A helical surface that mixes exposed hydrocarbon with acidic and basic side chains poses a double problem: a binder must cover the nonpolar parts without stranding the charges. The target here is a DUF3253 domain-containing protein from Rhodobacterales, and the binder is a nanobody. All structures and changes in binding are computed predictions, unconfirmed by experiment.

Target: MGTIAHPTDEAIATLMLDLALRRGRGKTFCPSEVARGLAADWRPLMPRVRAVAAVHPDIEAVQKGVPVDPQAARGPIRLRLRERGRMADPAGRVL

Starting nanobody: EVQLVESGGGLVQAGGSLRLSCVASGIDISDDFMAWYRQPPGNERDWVATIIGDLLIYADSVKGRFTVSRDNAKNTLYLQMNSLEPEDTATYYCWDYSYDIWGQGTLVTVSS

Modelled complex:
Amino acid sequence: MGTIAHPTDEAIATLMLDLALRRGRGKTFCPSEVARGLAADWRPLMPRVRAVAAVHPDIEAVQKGVPVDPQAARGPIRLRLRERGRMADPAGRVL
Amino acid sequence: EVQLVESGGGLVQAGGSLRLSCVASGIDISDDFMAWYRQPPGNERDWVATIIGDLLIYADSVKGRFTVSRDNAKNTLYLQMNSLEPEDTATYYCWDYSYDIWGQGTLVTVSS
Repeated sequence: MGTIAHPTDEAIATLMLDLALRRGRGKTFCPSEVARGLAADWRPLMPRVRAVAAVHPDIEAVQKGVPVDPQAARGPIRLRLRERGRMADPAGRVL
Repeated sequence: EVQLVESGGGLVQAGGSLRLSCVASGIDISDDFMAWYRQPPGNERDWVATIIGDLLIYADSVKGRFTVSRDNAKNTLYLQMNSLEPEDTATYYCWDYSYDIWGQGTLVTVSS
């Protein structure tokens, strides 16, 4: 077993957000895109990608269009920009 | 047909520099999602750096020493390697996400 460069959670989160932004709001992408950009043997990285998605403030996971917990969901998931409500708040805070 | 060809590898002493090229044909790599990987002798292929559009992400082991750039006019991805160490000895590969293709690699040997 040789030396393998392991991406940091920061690298995963950074690429994840960029891919989501490139895909566009309201559209999804496969989390394997993140792993494939950061590892030649990418499948072992997938649990870390799911873990980062779970805590990423700007990313949500879905199955069949329904938000899911990416660490608890079974089977394939998709990622997208989180649908943060922007409701007018008298204090100026995003809702 | 789509093809990636790496070049620029060779023998260099520790502390030296090399610039690798990955020339693409059959696709336009402007803004493409691409990466550099390396395979040390007897080991698995390791991630080095990723580029997508203007975003650059480096493995911690090469950060500050290696730089990725892209020349759209030459349809070429570069890896500038500075302050080379013996542990950087490997065959270096470029990879393109869209076509999931690899070059055939270029060997870099860093002697002490």

Numbering is sequential along each chain, not by an antibody scheme. Every replacement is in the nanobody, and each mutant is compared with the parent sequence, the best design so far.

## Mutant 1

Ile52 to His accompanies Ala59 to Gly, both in CDR2. Ile52 meets target Arg22 through packing and a backbone hydrogen bond, while Ala59 grazes target Ala5. The modelled interface improves, and this becomes the parent sequence. His52 keeps both contacts and adds a hydrogen bond to target Asp18; Gly59 has no steady partner. Pairing an imidazole with the carboxylate plausibly helps, though neither replacement is tested alone.

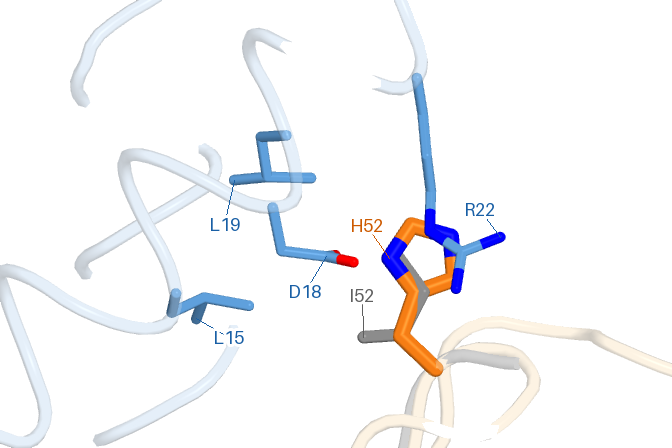
Ile52 to His near target Asp18 and Arg22, with the old side chain gray, the new orange and target residues blue. These views use one predicted model apiece and draw its polar contacts as dashes; only those that persist from model to model count as bonds in the text.

## Mutant 2

His52 to Val changes the partner of target Asp18 and Arg22, and Ile57 to Ala shortens a side chain covering target Ala11, Thr14 and Leu15. The modelled interface deteriorates sharply, leaving no reliable pose. Valine's side chain cannot hydrogen-bond and alanine covers little surface, so either may contribute.

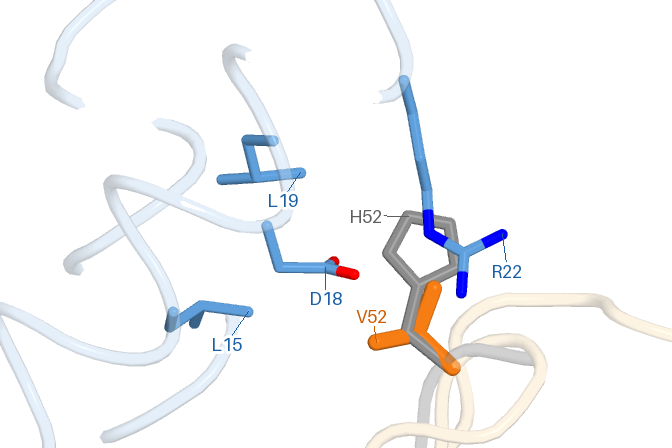
His52 to Val beside target Asp18 and Arg22.

## Mutant 3

Leu55, resting on target Leu15 and Asp18, changes to Ile, and Ile57, on the same helix, to Tyr. A large deterioration follows, and the model cannot place the nanobody with confidence. Both residues remain largely hydrophobic, which suggests that shape also matters.

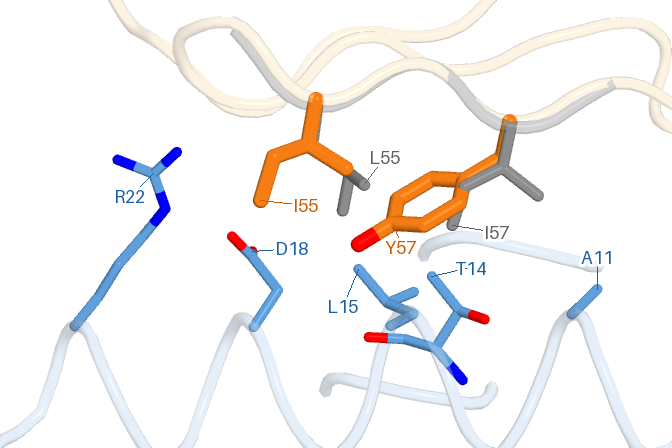
Leu55 to Ile and Ile57 to Tyr along target Ala11, Thr14, Leu15 and Asp18.

## Mutant 4

His52 to Ile restores the starting residue beside target Asp18, while Tyr97 to Leu alters a CDR3 contact with target Glu33 and Arg36. The modelled interface deteriorates greatly, with an uncertain pose. Since the starting design accommodates Ile52, suspicion falls on losing the tyrosine, whose ring and hydroxyl suit charged neighbors.

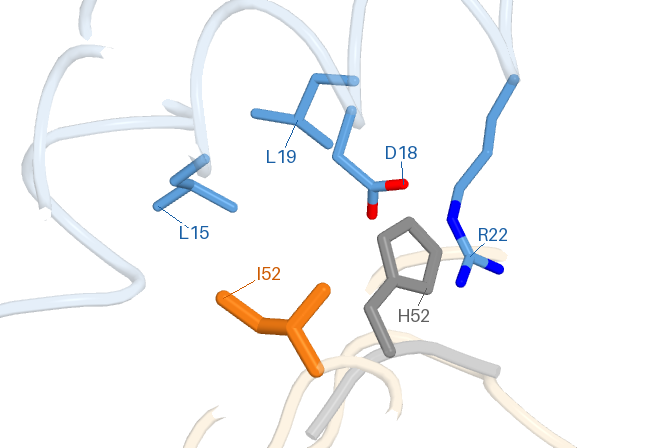
His52 to Ile near target Asp18 and Arg22.

## Mutant 5

Thr50, hydrogen-bonded to the backbone of target Gly37, changes to Met, and Leu55, on target Leu15 and Asp18, to Asn. Severe deterioration leaves no dependable model of the complex. Methionine lacks the hydroxyl, and asparagine probably covers the target's leucine poorly.

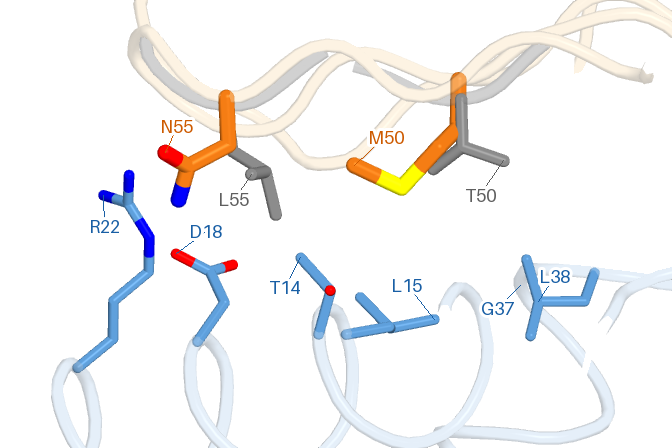
Thr50 to Met and Leu55 to Asn near target Leu15, Asp18 and Gly37.

## Mutant 6

Gly53 to Asp adds charge where the binder only brushes target Arg22, and Leu55 to Ala trims the contact with target Leu15 and Asp18. The modelled interface deteriorates steeply and no clear pose emerges. Any attraction to the arginine may be outweighed by lost packing.

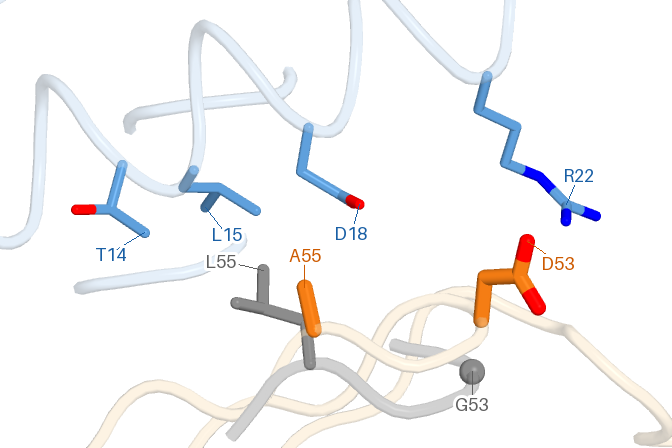
Gly53 to Asp and Leu55 to Ala near target Leu15, Asp18 and Arg22.

## Mutant 7

Phe33 to Trp enlarges a CDR1 residue touching target Leu15, Leu19 and Gly37; Leu55 to Tyr enlarges another contact with target Leu15. The result is a marked deterioration, without a trustworthy pose. The bigger rings may crowd the helices.

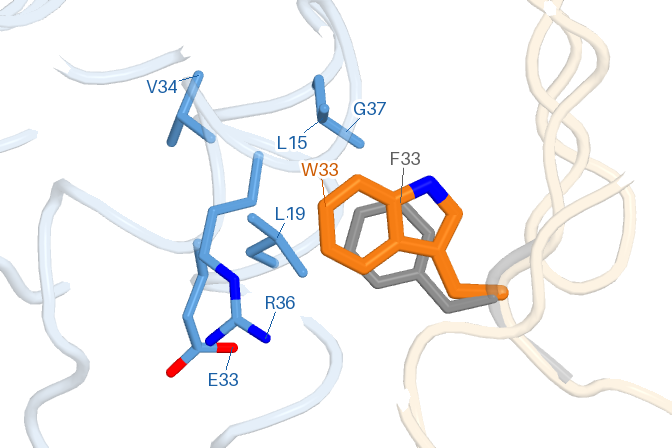
Phe33 to Trp among target Leu15, Leu19 and Gly37.

## Mutant 8

Phe33, on target Leu15, Leu19 and Gly37, changes to Leu, and Gly53, at the fringe of target Arg22, to Ser. The modelled interface deteriorates heavily, and its geometry is unresolved. Serine may offer too little to offset the lost ring.

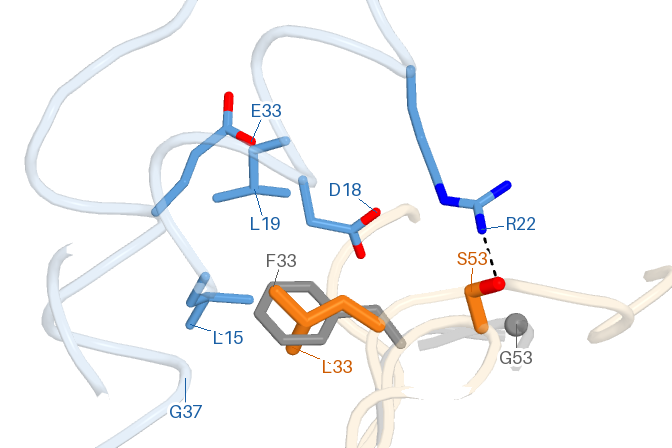
Phe33 to Leu and Gly53 to Ser near target Leu19, Arg22 and Gly37.

## Mutant 9

Gly53 to Ile adds bulk near target Arg22, while Ile57 to His alters the cover over target Ala11, Thr14 and Leu15. Deterioration is large, with no credible pose. A polar ring is probably ill suited to that mostly nonpolar patch.

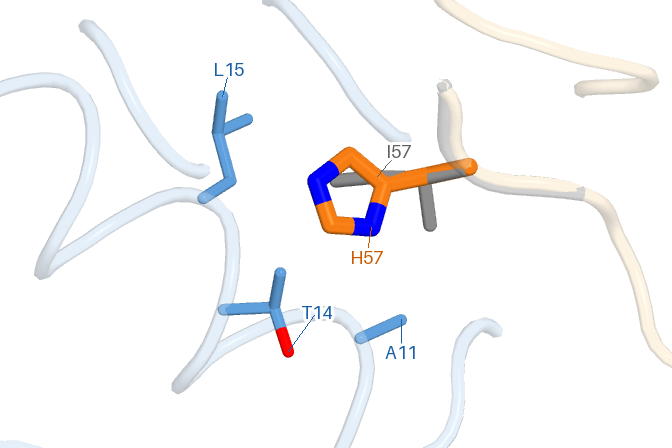
Ile57 to His over target Ala11, Thr14 and Leu15.

## Mutant 10

Phe33 to Leu, at the contact with target Leu15, Leu19 and Gly37, now accompanies Gly53 to Trp, beside target Arg22. The modelled interface improves, giving a new parent sequence.

Leu33 touches target Glu33 and Gly37, and Trp53 lies against target Arg22. The binder's Asp54 gains a salt bridge to that arginine, while His52 reaches target Leu19 and Leu55 reaches target Thr14. Two hydrogen bonds disappear: Trp47 to the backbone of target Gly37, and the His52 backbone to target Arg22. Mutant 8 differs only at position 53, so tryptophan outperforms serine here, plausibly because its broad, electron-rich ring suits arginine.

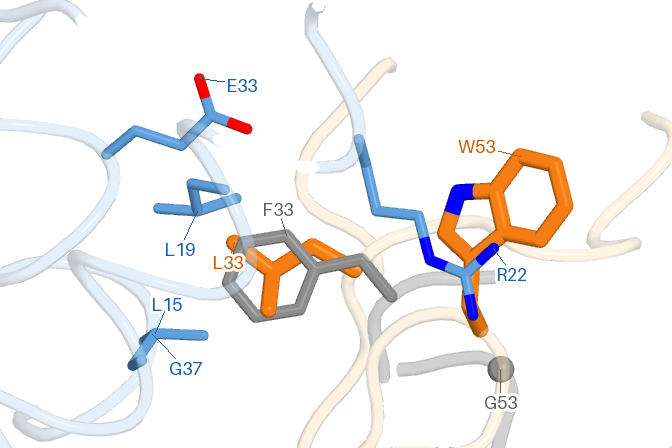
Phe33 to Leu and Gly53 to Trp near target Arg22, Glu33 and Gly37.

## Mutant 11

Leu33, against target Glu33 and Gly37, changes to Arg, and Leu55, across target Thr14, Leu15 and Asp18, to Ser. The modelled interface deteriorates drastically, with no settled pose. Although arginine could pair with the glutamate, sacrificing both leucines probably costs more.

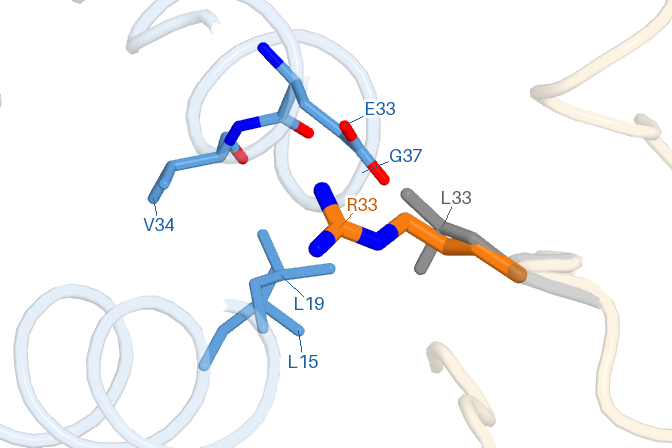
Leu33 to Arg near target Leu19, Glu33 and Gly37.

## Mutant 12

Asp28 to Thr and Asp31 to Asn neutralize two CDR1 residues without steady target contacts. The modelled interface improves, and both enter the parent sequence. Neither new residue engages the target, although Leu33 now touches target Leu15. The contacts do not explain the gain well; altered loop shape or net charge may contribute.

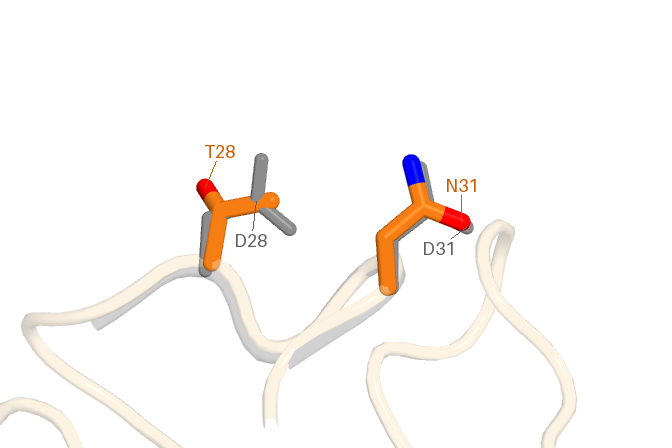
Asp28 to Thr and Asp31 to Asn, with no target residue close enough to draw.

## Mutant 13

Asp54 to Arg reverses the charge paired with target Arg22, and Ile57 to Asn sets an amide over target Ala11, Thr14 and Leu15. A sharp deterioration leaves the pose in doubt. Charge repulsion and lost hydrophobic cover are both likely causes.

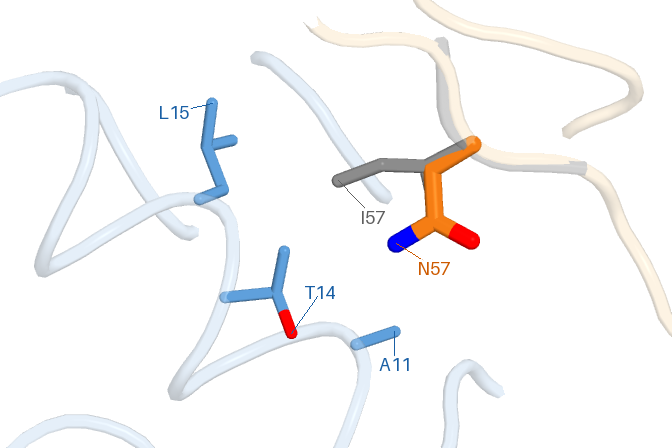
Ile57 to Asn beside target Ala11, Thr14 and Leu15.

## Mutant 14

Leu33 to Trp and Thr50 to Tyr enlarge two residues that touch target Gly37. The modelled interface deteriorates severely, yielding no convincing arrangement. Glycine lets a partner approach the helix backbone closely, and large rings may prevent that approach.

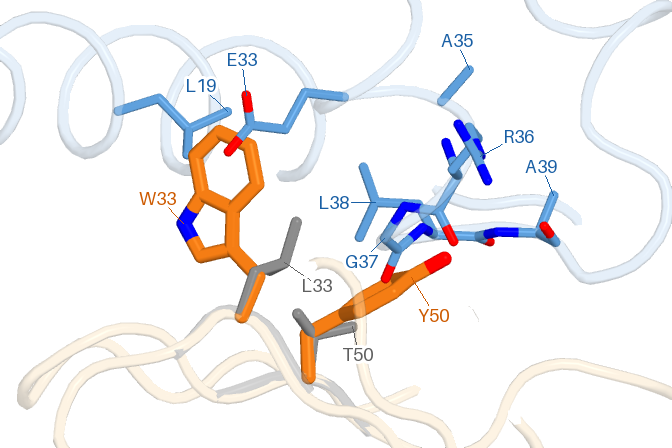
Leu33 to Trp and Thr50 to Tyr around target Glu33, Gly37 and Leu38.

## Mutant 15

Trp53 to Gly and Asp54 to Ser replace the ring and the carboxylate that engage target Arg22. The modelled interface deteriorates greatly. Both new residues merely skim the arginine, while Leu33 loses target Leu15 and His52 loses target Leu19. Holding the arginine thus appears to support neighboring packing too.

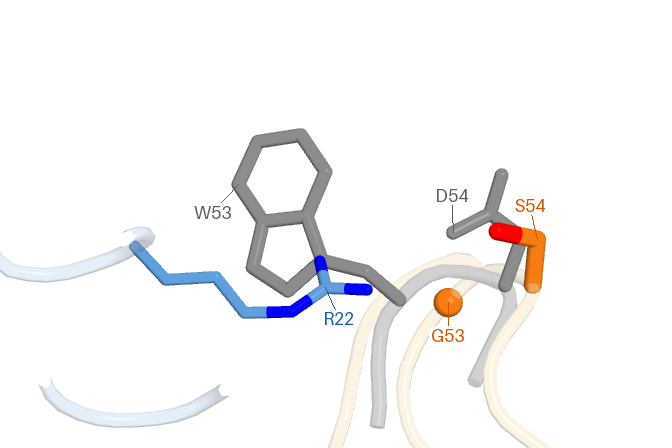
Trp53 to Gly and Asp54 to Ser beside target Arg22.

## Mutant 16

Asp54, paired with target Arg22, changes to Pro, and Leu55, on target Thr14, Leu15 and Asp18, to Asp. Deterioration is pronounced, and no pose is well supported. Proline cannot form the salt bridge, and target Asp18 may repel the new carboxylate.

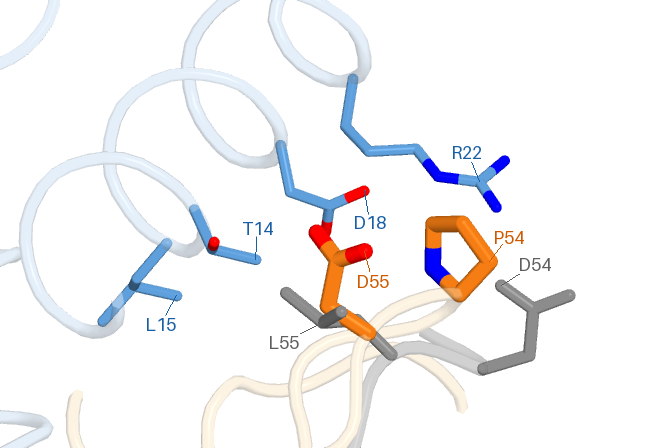
Asp54 to Pro and Leu55 to Asp near target Asp18 and Arg22.

## Mutant 17

Thr50 to Ile and His52 to Ser replace the hydrogen-bond partners of target Gly37 and Asp18. The modelled interface deteriorates markedly. The nanobody adopts a different pose, with Ile50 on target Leu17 and Ser52 hydrogen-bonded to target Asp58, suggesting that the original bonds help fix its position.

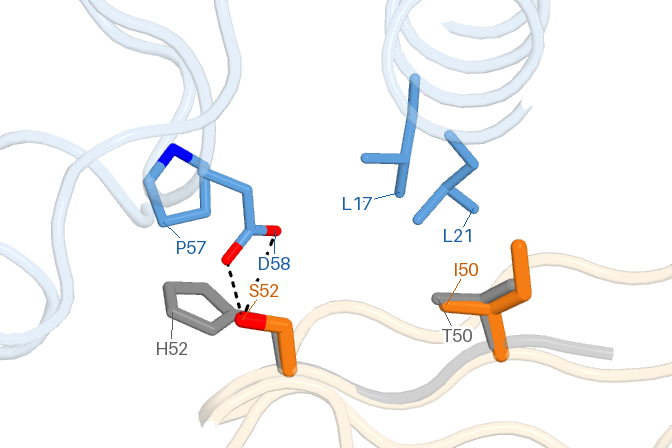
Thr50 to Ile and His52 to Ser with target Leu17, Leu21 and Asp58.

## Mutant 18

Trp53, against target Arg22, changes to Arg, and Leu55, on target Thr14, Leu15 and Asp18, to Asn. The modelled interface deteriorates steeply, lacking any firm pose. Facing positive charges and poorer nonpolar cover could each be responsible.

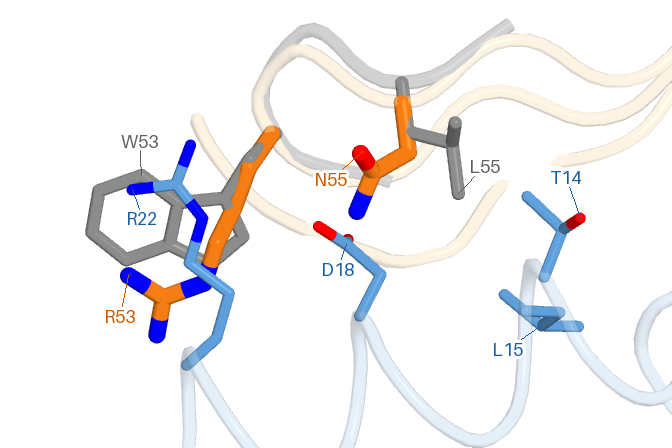
Trp53 to Arg and Leu55 to Asn near target Leu15, Asp18 and Arg22.

## What the target asks of a binder

Mutant 12 is the best design, with a confidently modelled interface predicted to be far better than the starting one. It carries Thr28, Asn31, Leu33, His52, Trp53 and Gly59.

Final nanobody: EVQLVESGGGLVQAGGSLRLSCVASGITISNDLMAWYRQPPGNERDWVATIHWDLLIYGDSVKGRFTVSRDNAKNTLYLQMNSLEPEDTATYYCWDYSYDIWGQGTLVTVSS

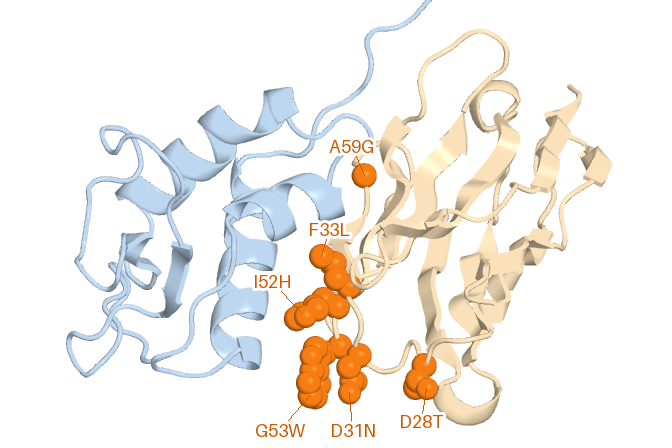
The final complex, with the target pale blue, the binder pale orange and side chains that differ from the start as orange spheres.

The predictions favor a CDR2 matched closely to the target's helices: histidine at 52 to hydrogen-bond with target Asp18, tryptophan at 53 and aspartate at 54 to hold target Arg22, and Leu55 and Ile57 to cover the patch around target Leu15. Near target Gly37 they favor modest bulk, with leucine at 33 and threonine's hydroxyl at 50. Neutral residues at 28 and 31 are also preferred.

The binder's Trp95 and Tyr97 rest against target Arg36, while its framework Tyr37 hydrogen-bonds to the target backbone and Trp47 covers target Pro7 and Leu38. Of these four, only Tyr97 is varied.

The predictions disfavor replacing Leu55 or Ile57, crowding target Gly37, and facing target Asp18 or Arg22 with like charges. Because replacements always come in pairs, these preferences rest on recurring patterns more than on isolated effects.